The target is a DUF2850 domain-containing protein from Vibrio.

Target sequence: MVHKSSALRSSRSRFLFVIPLAIVCVFGYFHQQSVDPRKVYGVWVEVDAPPYQSDTLELSSSGVVINNRLVSTSFEFDGKQVTIITGEGATVYVVTGPFDSPRLKRIVPVSPIKQFAKIMM

Starting nanobody, numbered sequentially along the chain: QVQLVESGGGLVQPGGRLRLSCAASGFPSDIKLMQWYRQSPGTERELVAAIDDSGDTPDYGDSVKGRFTISRDNAKTTVYLEMNSLKPEDTATYYCSADDSDGEYWGRGTQVTVSS

Predicted structure:
Amino acid sequence: MVHKSSALRSSRSRFLFVIPLAIVCVFGYFHQQSVDPRKVYGVWVEVDAPPYQSDTLELSSSGVVINNRLVSTSFEFDGKQVTIITGEGATVYVVTGPFDSPRLKRIVPVSPIKQFAKIMM
Amino acid sequence: QVQLVESGGGLVQPGGRLRLSCAASGFPSDIKLMQWYRQSPGTERELVAAIDDSGDTPDYGDSVKGRFTISRDNAKTTVYLEMNSLKPEDTATYYCSADDSDGEYWGRGTQVTVSS
């Protein structure tokens, strides 16, 4: 029971549909892996701030925790940016830097300057 | 070799306009973030504007919001800062910064002077 096809359509039509579908499935798989929020999970510590004023940001499946307080139950990750929406508005970070020393740099709002380094376990 | 080259600075009267450009070359990976900073002598460096590789979320410092516009070209290797309604307080050295997957890079700056 391997092959059921419409005899009224050319084999080129079925071949043309199968190749594009396989390409779409491959792109869909890599896209889903590229936007996987687990890539930014972890504990992030603010850099270039006084030690007693240094914020801690935790990203996880439970949401966003800042200084041990849950501030949102979710965040968005599009493969490049982390977006956190609260009642006070949106905060956007760009993920930058090398794999072994990644940074979250805030771009919304621009001021004051704020960035985080990931704690590597 | 990575380079960021700023241009477009100069002397302009209050109320004038300038357009700064920052041309990026030699980056080993896609540029994720481009930013404009400025610094006057005796002050801390100030982030003026930021734009990511999508162009969807530009933002500005409060002192320049509504007067400055950040943008970039379709090749995503040049970023611009359109500066309108310039004030003496905008006098500074303007620096371009860019980030890729490997690190943060800086240009050497271009001087903007607003004086009558």
């Amino acid at each position: 029971m391997v092959h059921k096809s419409s005899a009224l359509r050319s084999s080129r039509s079925r071949f043309l549909f199968v190749i594009p579908l396989a390409i779409v499935c491959v792109f869909g798989y890599f896209h889903q892996q590229s936007v996987d929020p687990r890539k930014v999970y972890g504990v992030w510590v603010e850099v270039d701030a006084p030690p007693y004023q240094s914020d801690t940001l935790e990203l996880s499946s439970s949401g966003v925790v800042i200084n041990n307080r849950l501030v949102s139950t979710s965040f968005e990750f599009d493969g490049k940016q982390v977006t956190i929406i609260t009642g006070e508005g949106a905060t956007v970070y760009v993920v930058t830097g090398p794999f072994d020393s990644p940074r979250l740099k805030r771009i919304v709002p621009v001021s004051p300057i704020k960035q985080f380094a990931k704690i590597m376990m | 070799q990575v380079q960021l080259v700023e241009s477009g600075g100069g002397l302009v009267q209050p109320g004038g306009r300038l357009r700064l450009s920052c041309a990026a070359s030699g980056f080993p990976s896609d540029i994720k973030l481009m930013q404009w900073y400025r610094q006057s002598p005796g002050t801390e460096r100030e982030l003026v504007a930021a734009i990511d590789d999508s162009g969807d979320t530009p933002d500005y410092g409060d002192s320049v919001k509504g007067r400055f516009t950040i943008s970039r070209d379709n090749a995503k290797t040049t970023v611009y800062l359109e500066m309108n309604s310039l004030k003496p307080e905008d006098t500074a050295t303007y620096y371009c910064s860019a980030d890729d997957s490997d690190g943060e890079y800086w240009g050497r700056g271009t001087q903007v002077t607003v004086s009558s």

Every structure and outcome here is a computer model's prediction, and none has been measured.

## Mutant 1

We begin in the binder's CDR1 with I31S+K32H. The model cannot place the starting nanobody reliably on the target, so neither old residue has a known partner. These replacements yield a looser predicted binder. The mutant's position is just as uncertain, so contacts offer no explanation, and the starting design remains the current lead.

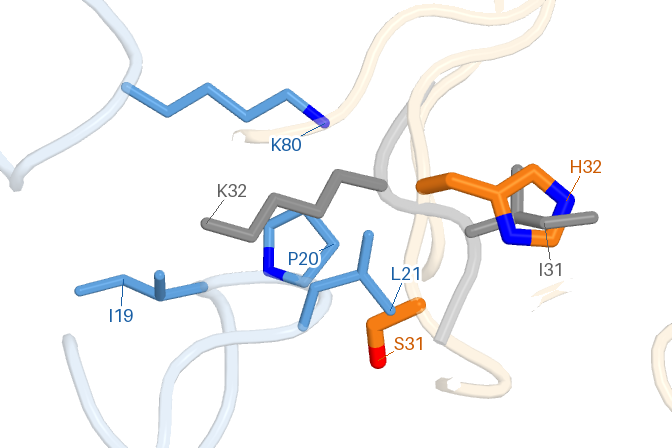
Binder replacements I31S+K32H with target I19, P20, L21 and K80; in the close-ups, old side chains are gray, new ones orange and target residues blue. Throughout, dashed lines are the polar contacts of just the one model drawn; the text follows the consensus of the predictions, so the two can differ.

## Mutant 2

Next, I31S+D53S pairs the same serine with the removal of a negative charge from CDR2. Again, we have no trustworthy contacts for the old residues. The pair leaves the nanobody a weaker binder in the prediction. There is still no settled pose to interpret, and we set it aside.

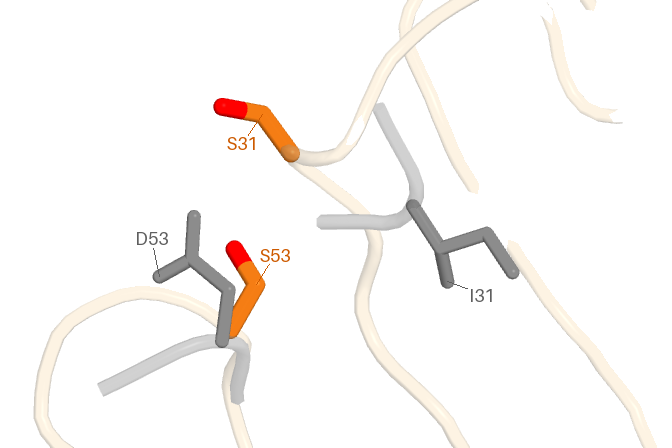
Binder replacements I31S+D53S, with no target residue near enough to draw.

## Mutant 3

Now take L33A in CDR1 and D52N+T57I in CDR2, all at positions without established partners. The binder bearing them is predicted to engage the target more tightly, and it becomes the current lead.

We also get a credible pose. Binder A33 rests against target I107, N52 grazes Q81 and I107, and I57 grazes Q81 and V108. A smaller residue at 33 and a less polar CDR2 may let the binder settle onto the target's hydrophobic strands, though we cannot separate the three replacements.

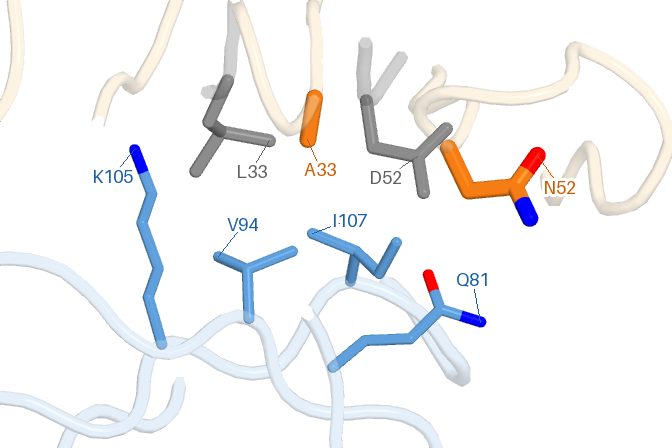
Binder replacements L33A+D52N with target Q81, V94, K105 and I107.

## Mutant 4

Here is K32H+S101D. Binder K32, in CDR1, lies against target K80 and V94 and hydrogen bonds to the V95 backbone. Binder S101, in CDR3, shares a backbone hydrogen bond with target G97. Applied together, the replacements yield a tighter modelled binder, and we carry both forward.

H32 keeps the K80 and V95 contacts, while D101 only brushes target G97 and P98. Elsewhere, binder A33, Y37 and D99 gain contact with target V94, I113 and T96, respectively. Making the binder less positive plausibly suits a site containing K80 and K105. But K32H also appeared in mutant 1, so any benefit depends on its company.

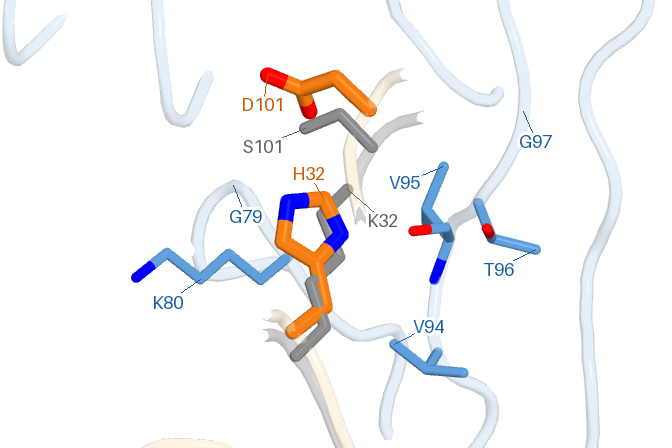
Binder replacements K32H+S101D with target K80 and V94 through G97.

## Mutant 5

Staying in CDR1, consider H32N+A33V. Binder H32 touches target K80 and the V95 backbone, and A33 touches V94. The pair leaves us with an about equally good predicted binder, so the current lead stays.

N32 hydrogen bonds to target T96 instead, and V33 keeps the V94 contact. Binder I57 gains target I107, while binder D30 loses its salt bridge to K80. The gains and losses may cancel, and there seems to be room for valine at 33.

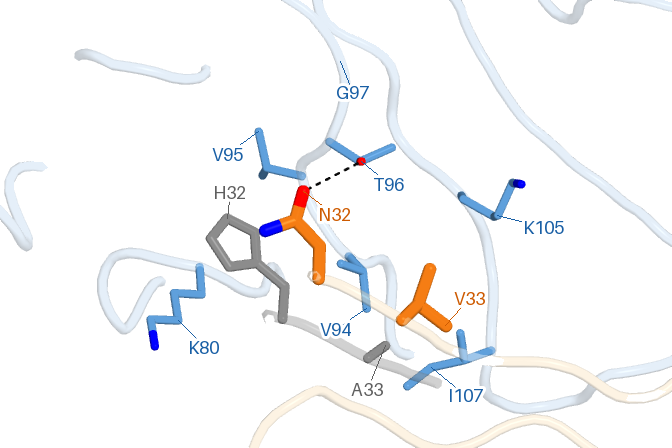
Binder replacements H32N+A33V with target K80, V94, V95, T96 and I107.

## Mutant 6

We move to CDR3 with D102S+G103A+E104M. Binder D102 skims target G97 and P98, G103 makes a backbone hydrogen bond to T96, and E104 forms a salt bridge with K105. This mutant is expected to engage the target far less tightly than the current lead.

The model can no longer place it with confidence. Losing two acidic groups near a lysine could be responsible, as could restricting the backbone at the glycine.

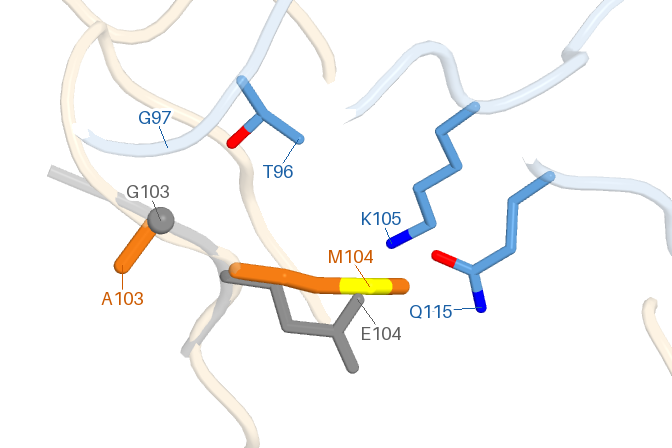
Binder replacements G103A+E104M with target T96, G97, K105 and Q115.

## Mutant 7

I31S+D53S returns, now on the current lead. Binder I31 has no consistent partner, while D53 lies against target K80 in a salt bridge. The replacements yield a predicted binder roughly equivalent to the current lead, which we keep.

S31 remains unengaged, but S53 hydrogen bonds to target Q81, and binder I57 gains A90, V92 and V108. Meanwhile CDR1 loses links to target K80, V94 and V95. It looks as though grip shifts from one loop to the other.

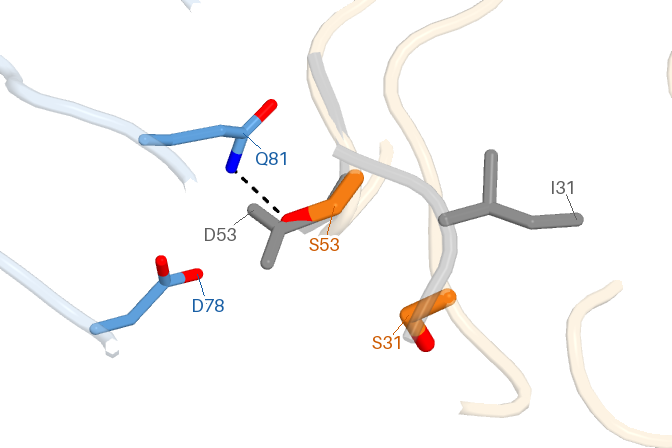
Binder replacements I31S+D53S with target D78 and Q81.

## Mutant 8

D53G+D59E+D101S changes three binder aspartates. D53 pairs with target K80, and D101 lightly touches G97 and P98. D59, in CDR2, rests on target V108 and V110 and hydrogen bonds to the V110 backbone. The combination leaves a much weaker binder in the model.

No dependable pose survives. The longer glutamate may overshoot the backbone that D59 reaches, but two negative charges disappear as well, so the cause is uncertain.

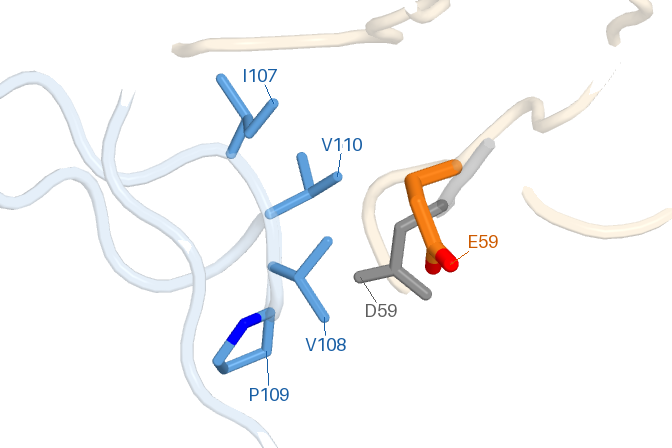
Binder replacement D59E with target I107 through V110.

## Mutant 9

What about S29F+I31S? Neither CDR1 residue has a regular partner on the target. The binder bearing this pair is predicted to engage less tightly than the current lead.

F29 finds no partner, and S31 only grazes target K80. Binder D30, H32 and A33 lose interactions, and D53 gains target Q81 but comes close to D78, another negative charge. Residues outside the interface may therefore matter by shaping the loop.

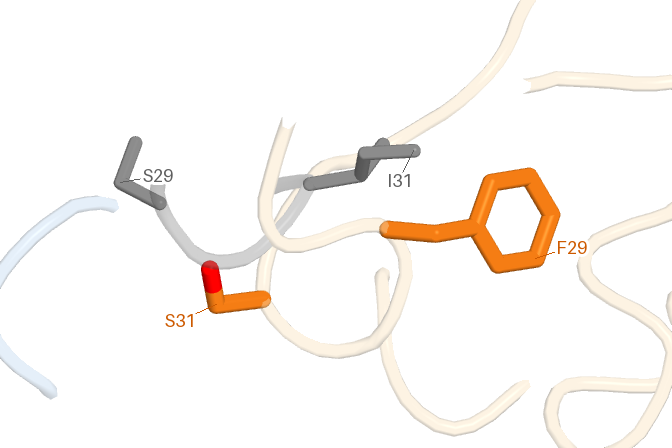
Binder replacements S29F+I31S, with no target residue near enough to draw.

## Mutant 10

In CDR2 we try D53S+P58A. Binder D53 has its salt bridge to target K80, and P58 makes no lasting contact. These replacements yield a tighter predicted binder, which takes over as the current lead.

S53 is only just in touch with K80, and A58 stays unengaged, so the contacts do not explain the gain. Removing proline might relax the loop beside D59. D53S brought no improvement when paired with I31S, but we have neither replacement on its own.

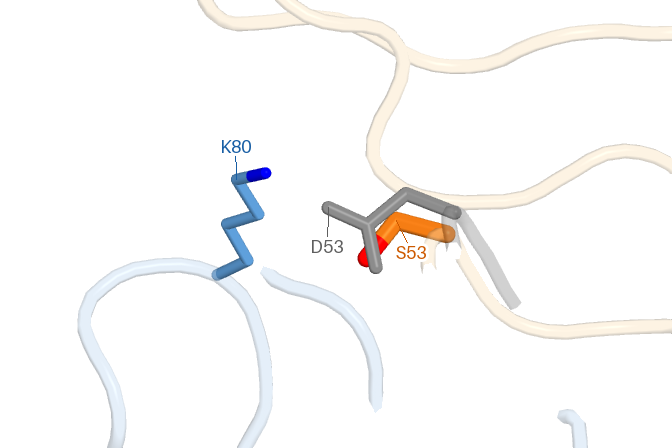
Binder replacement D53S with target K80.

## Mutant 11

Next is Q35D+G103N. Binder Q35, in CDR1, hydrogen bonds to target K105, and G103 bonds through its backbone to T96. The pair leaves a weaker modelled binder, and the current lead stands.

Yet D35 forms a salt bridge with K105, and N103 keeps the backbone bond. Binder D99 and E104 already pair with that lysine, so another acid may crowd like charges together. Alternatively, the loop may need its glycine.

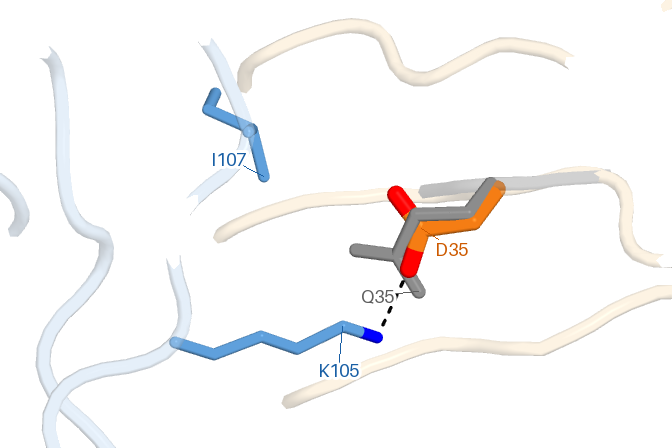
Binder replacement Q35D with target K105 and I107.

## Mutant 12

A33F+D102E enlarges two binder side chains. A33 sits against target V94, and D102 brushes G97 and P98. The mutant is computed to engage the target far less tightly than the current lead.

F33 touches target V94, T96, K105 and I107, and E102 grazes P98. However, binder D30 and H32 both lose target K80. The ring may prop CDR1 out of position, so extra contact at one residue costs its neighbours theirs.

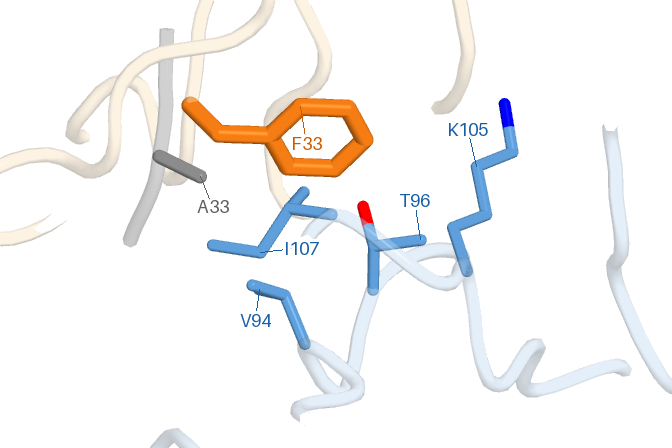
Binder replacement A33F with target V94, T96, K105 and I107.

## Mutant 13

Back in CDR3, we have D101N+E104L. In the current lead, binder D101 shares a backbone hydrogen bond with target G97, and E104 pairs with K105. The replacements yield a far looser predicted binder.

The pose becomes unreliable. As in mutant 6, E104 turns hydrophobic and a second acid disappears, which suggests that this loop needs its negative charge.

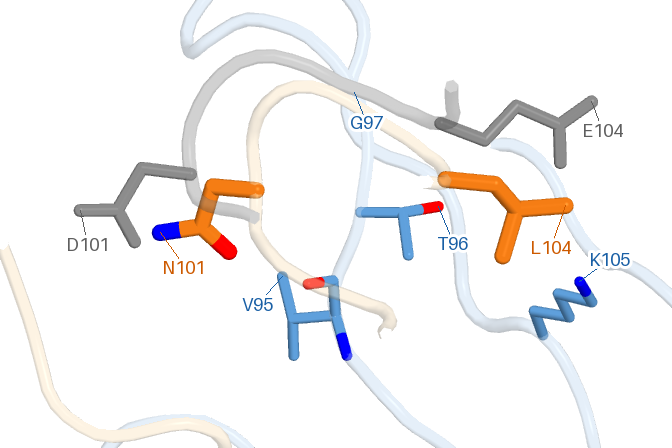
Binder replacements D101N+E104L with target V95, T96, G97 and K105.

## Mutant 14

A33I+I51E+G103S changes all three loops. Binder A33 contacts target V94, I51 has no steady partner, and G103 bonds to T96. Together they leave a much weaker binder, by prediction.

I33 reaches the same target residues as F33 did, and binder D30 again loses K80. H32 loses its V95 bond, and S103 lets go of T96. Excess bulk at 33 would fit, although E51, which makes no target contact, could also disturb the nanobody's fold.

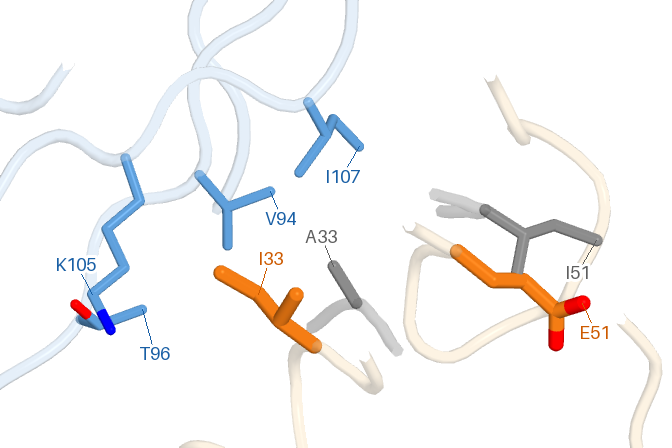
Binder replacements A33I+I51E with target V94, T96, K105 and I107.

## Mutant 15

Now consider S53R+D99E. Binder S53 skims target K80, while D99, in CDR3, lies against T96 and K105 and forms a salt bridge with the lysine. The binder bearing both is expected to engage far less tightly than the current lead.

R53 gains a salt bridge to target D78 and a backbone bond to Q81, and E99 keeps the old partners. But CDR1 loses contacts with target K80, V94 and V95. The longer side chains may satisfy their partners only by shifting the binder.

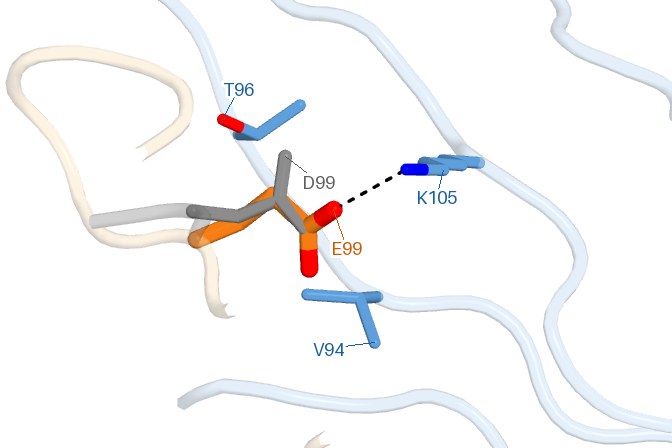
Binder replacement D99E with target V94, T96 and K105.

## Mutant 16

H32E+D99E introduces two glutamates. Binder H32 touches target K80 and the V95 backbone, and D99 touches T96 and K105. This pair yields a far looser modelled binder.

Its position on the target is now uncertain. Both mutants containing D99E fare badly, which hints that side-chain length matters at 99, though H32E could contribute.

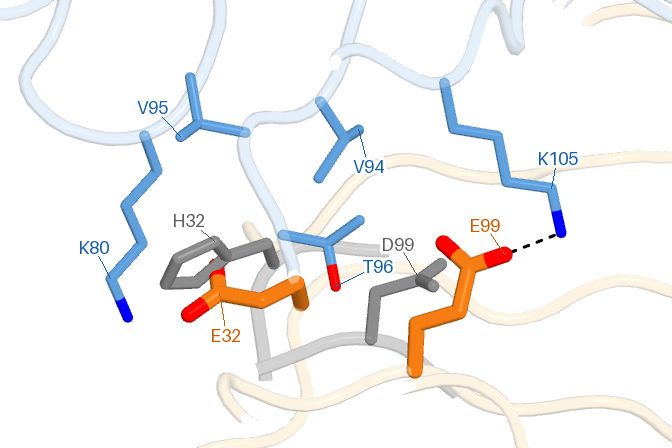
Binder replacements H32E+D99E with target K80, V94, V95, T96 and K105.

## Mutant 17

H32A+D101S alters binder H32, with its target K80 and V95 contacts, and D101, with its backbone bond to G97. It leaves a much weaker predicted binder.

A32 still touches K80 but cannot supply the side-chain bond to V95, and S101 merely grazes G97. Binder S53 gains bonds to target Q81, but D30 loses its salt bridge and A33 loses V94. Both replacements plausibly loosen the hold around the target's V94–G97 stretch.

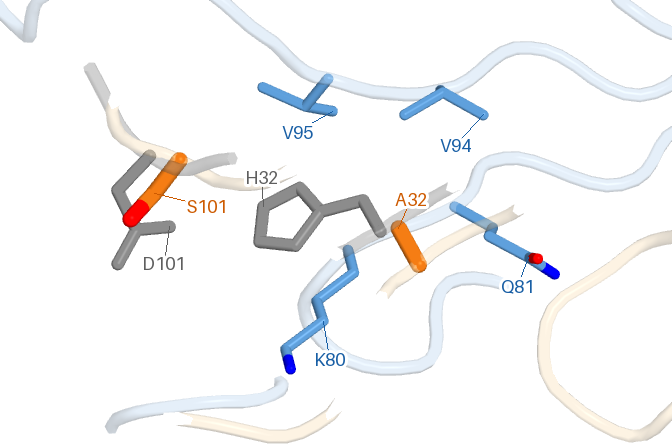
Binder replacements H32A+D101S with target K80, Q81, V94 and V95.

## What the predictions favor

The best design overall is mutant 10, carrying K32H+L33A+D52N+D53S+T57I+P58A+S101D. It has a confidently modelled interface and is predicted to bind far better than the starting nanobody.

Final sequence: QVQLVESGGGLVQPGGRLRLSCAASGFPSDIHAMQWYRQSPGTERELVAAINSSGDIADYGDSVKGRFTISRDNAKTTVYLEMNSLKPEDTATYYCSADDDDGEYWGRGTQVTVSS

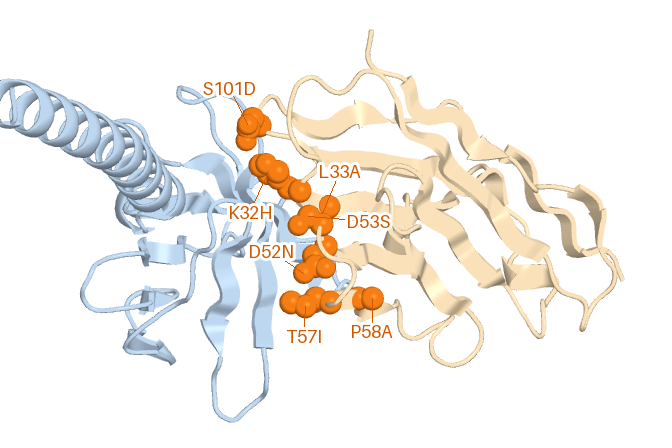
The final complex, with the target pale blue, the binder pale orange and side chains that differ from the start as orange spheres.

Most replacements came in groups, so the preferences at single positions are inferences. The predictions favor acids facing the target's lysines: binder D30 at K80, and D99 and E104 at K105, with a neutral Q35 alongside. They favor an aspartate-rich CDR3 that keeps G103, where the backbones of binder D100, D101 and G103 bond to target T96 and G97.

In CDR1, position 32 suits a hydrogen-bonding residue such as histidine or asparagine, and 33 a small one, alanine or valine, against target V94. In CDR2, N52 bonds to target Q81, serine serves at 53, and the short D59 reaches the V110 backbone. Nonpolar contacts complete the interface: binder A50 on target I107, I57 on V92, and framework Y37 and L47 around V110 and I113.

The predictions argue against bulk at binder position 33, longer acids at 59 and 99, replacing G103, and stripping charge from CDR3. Above all, they disfavor gaining a new contact at the cost of CDR1's hold on the target.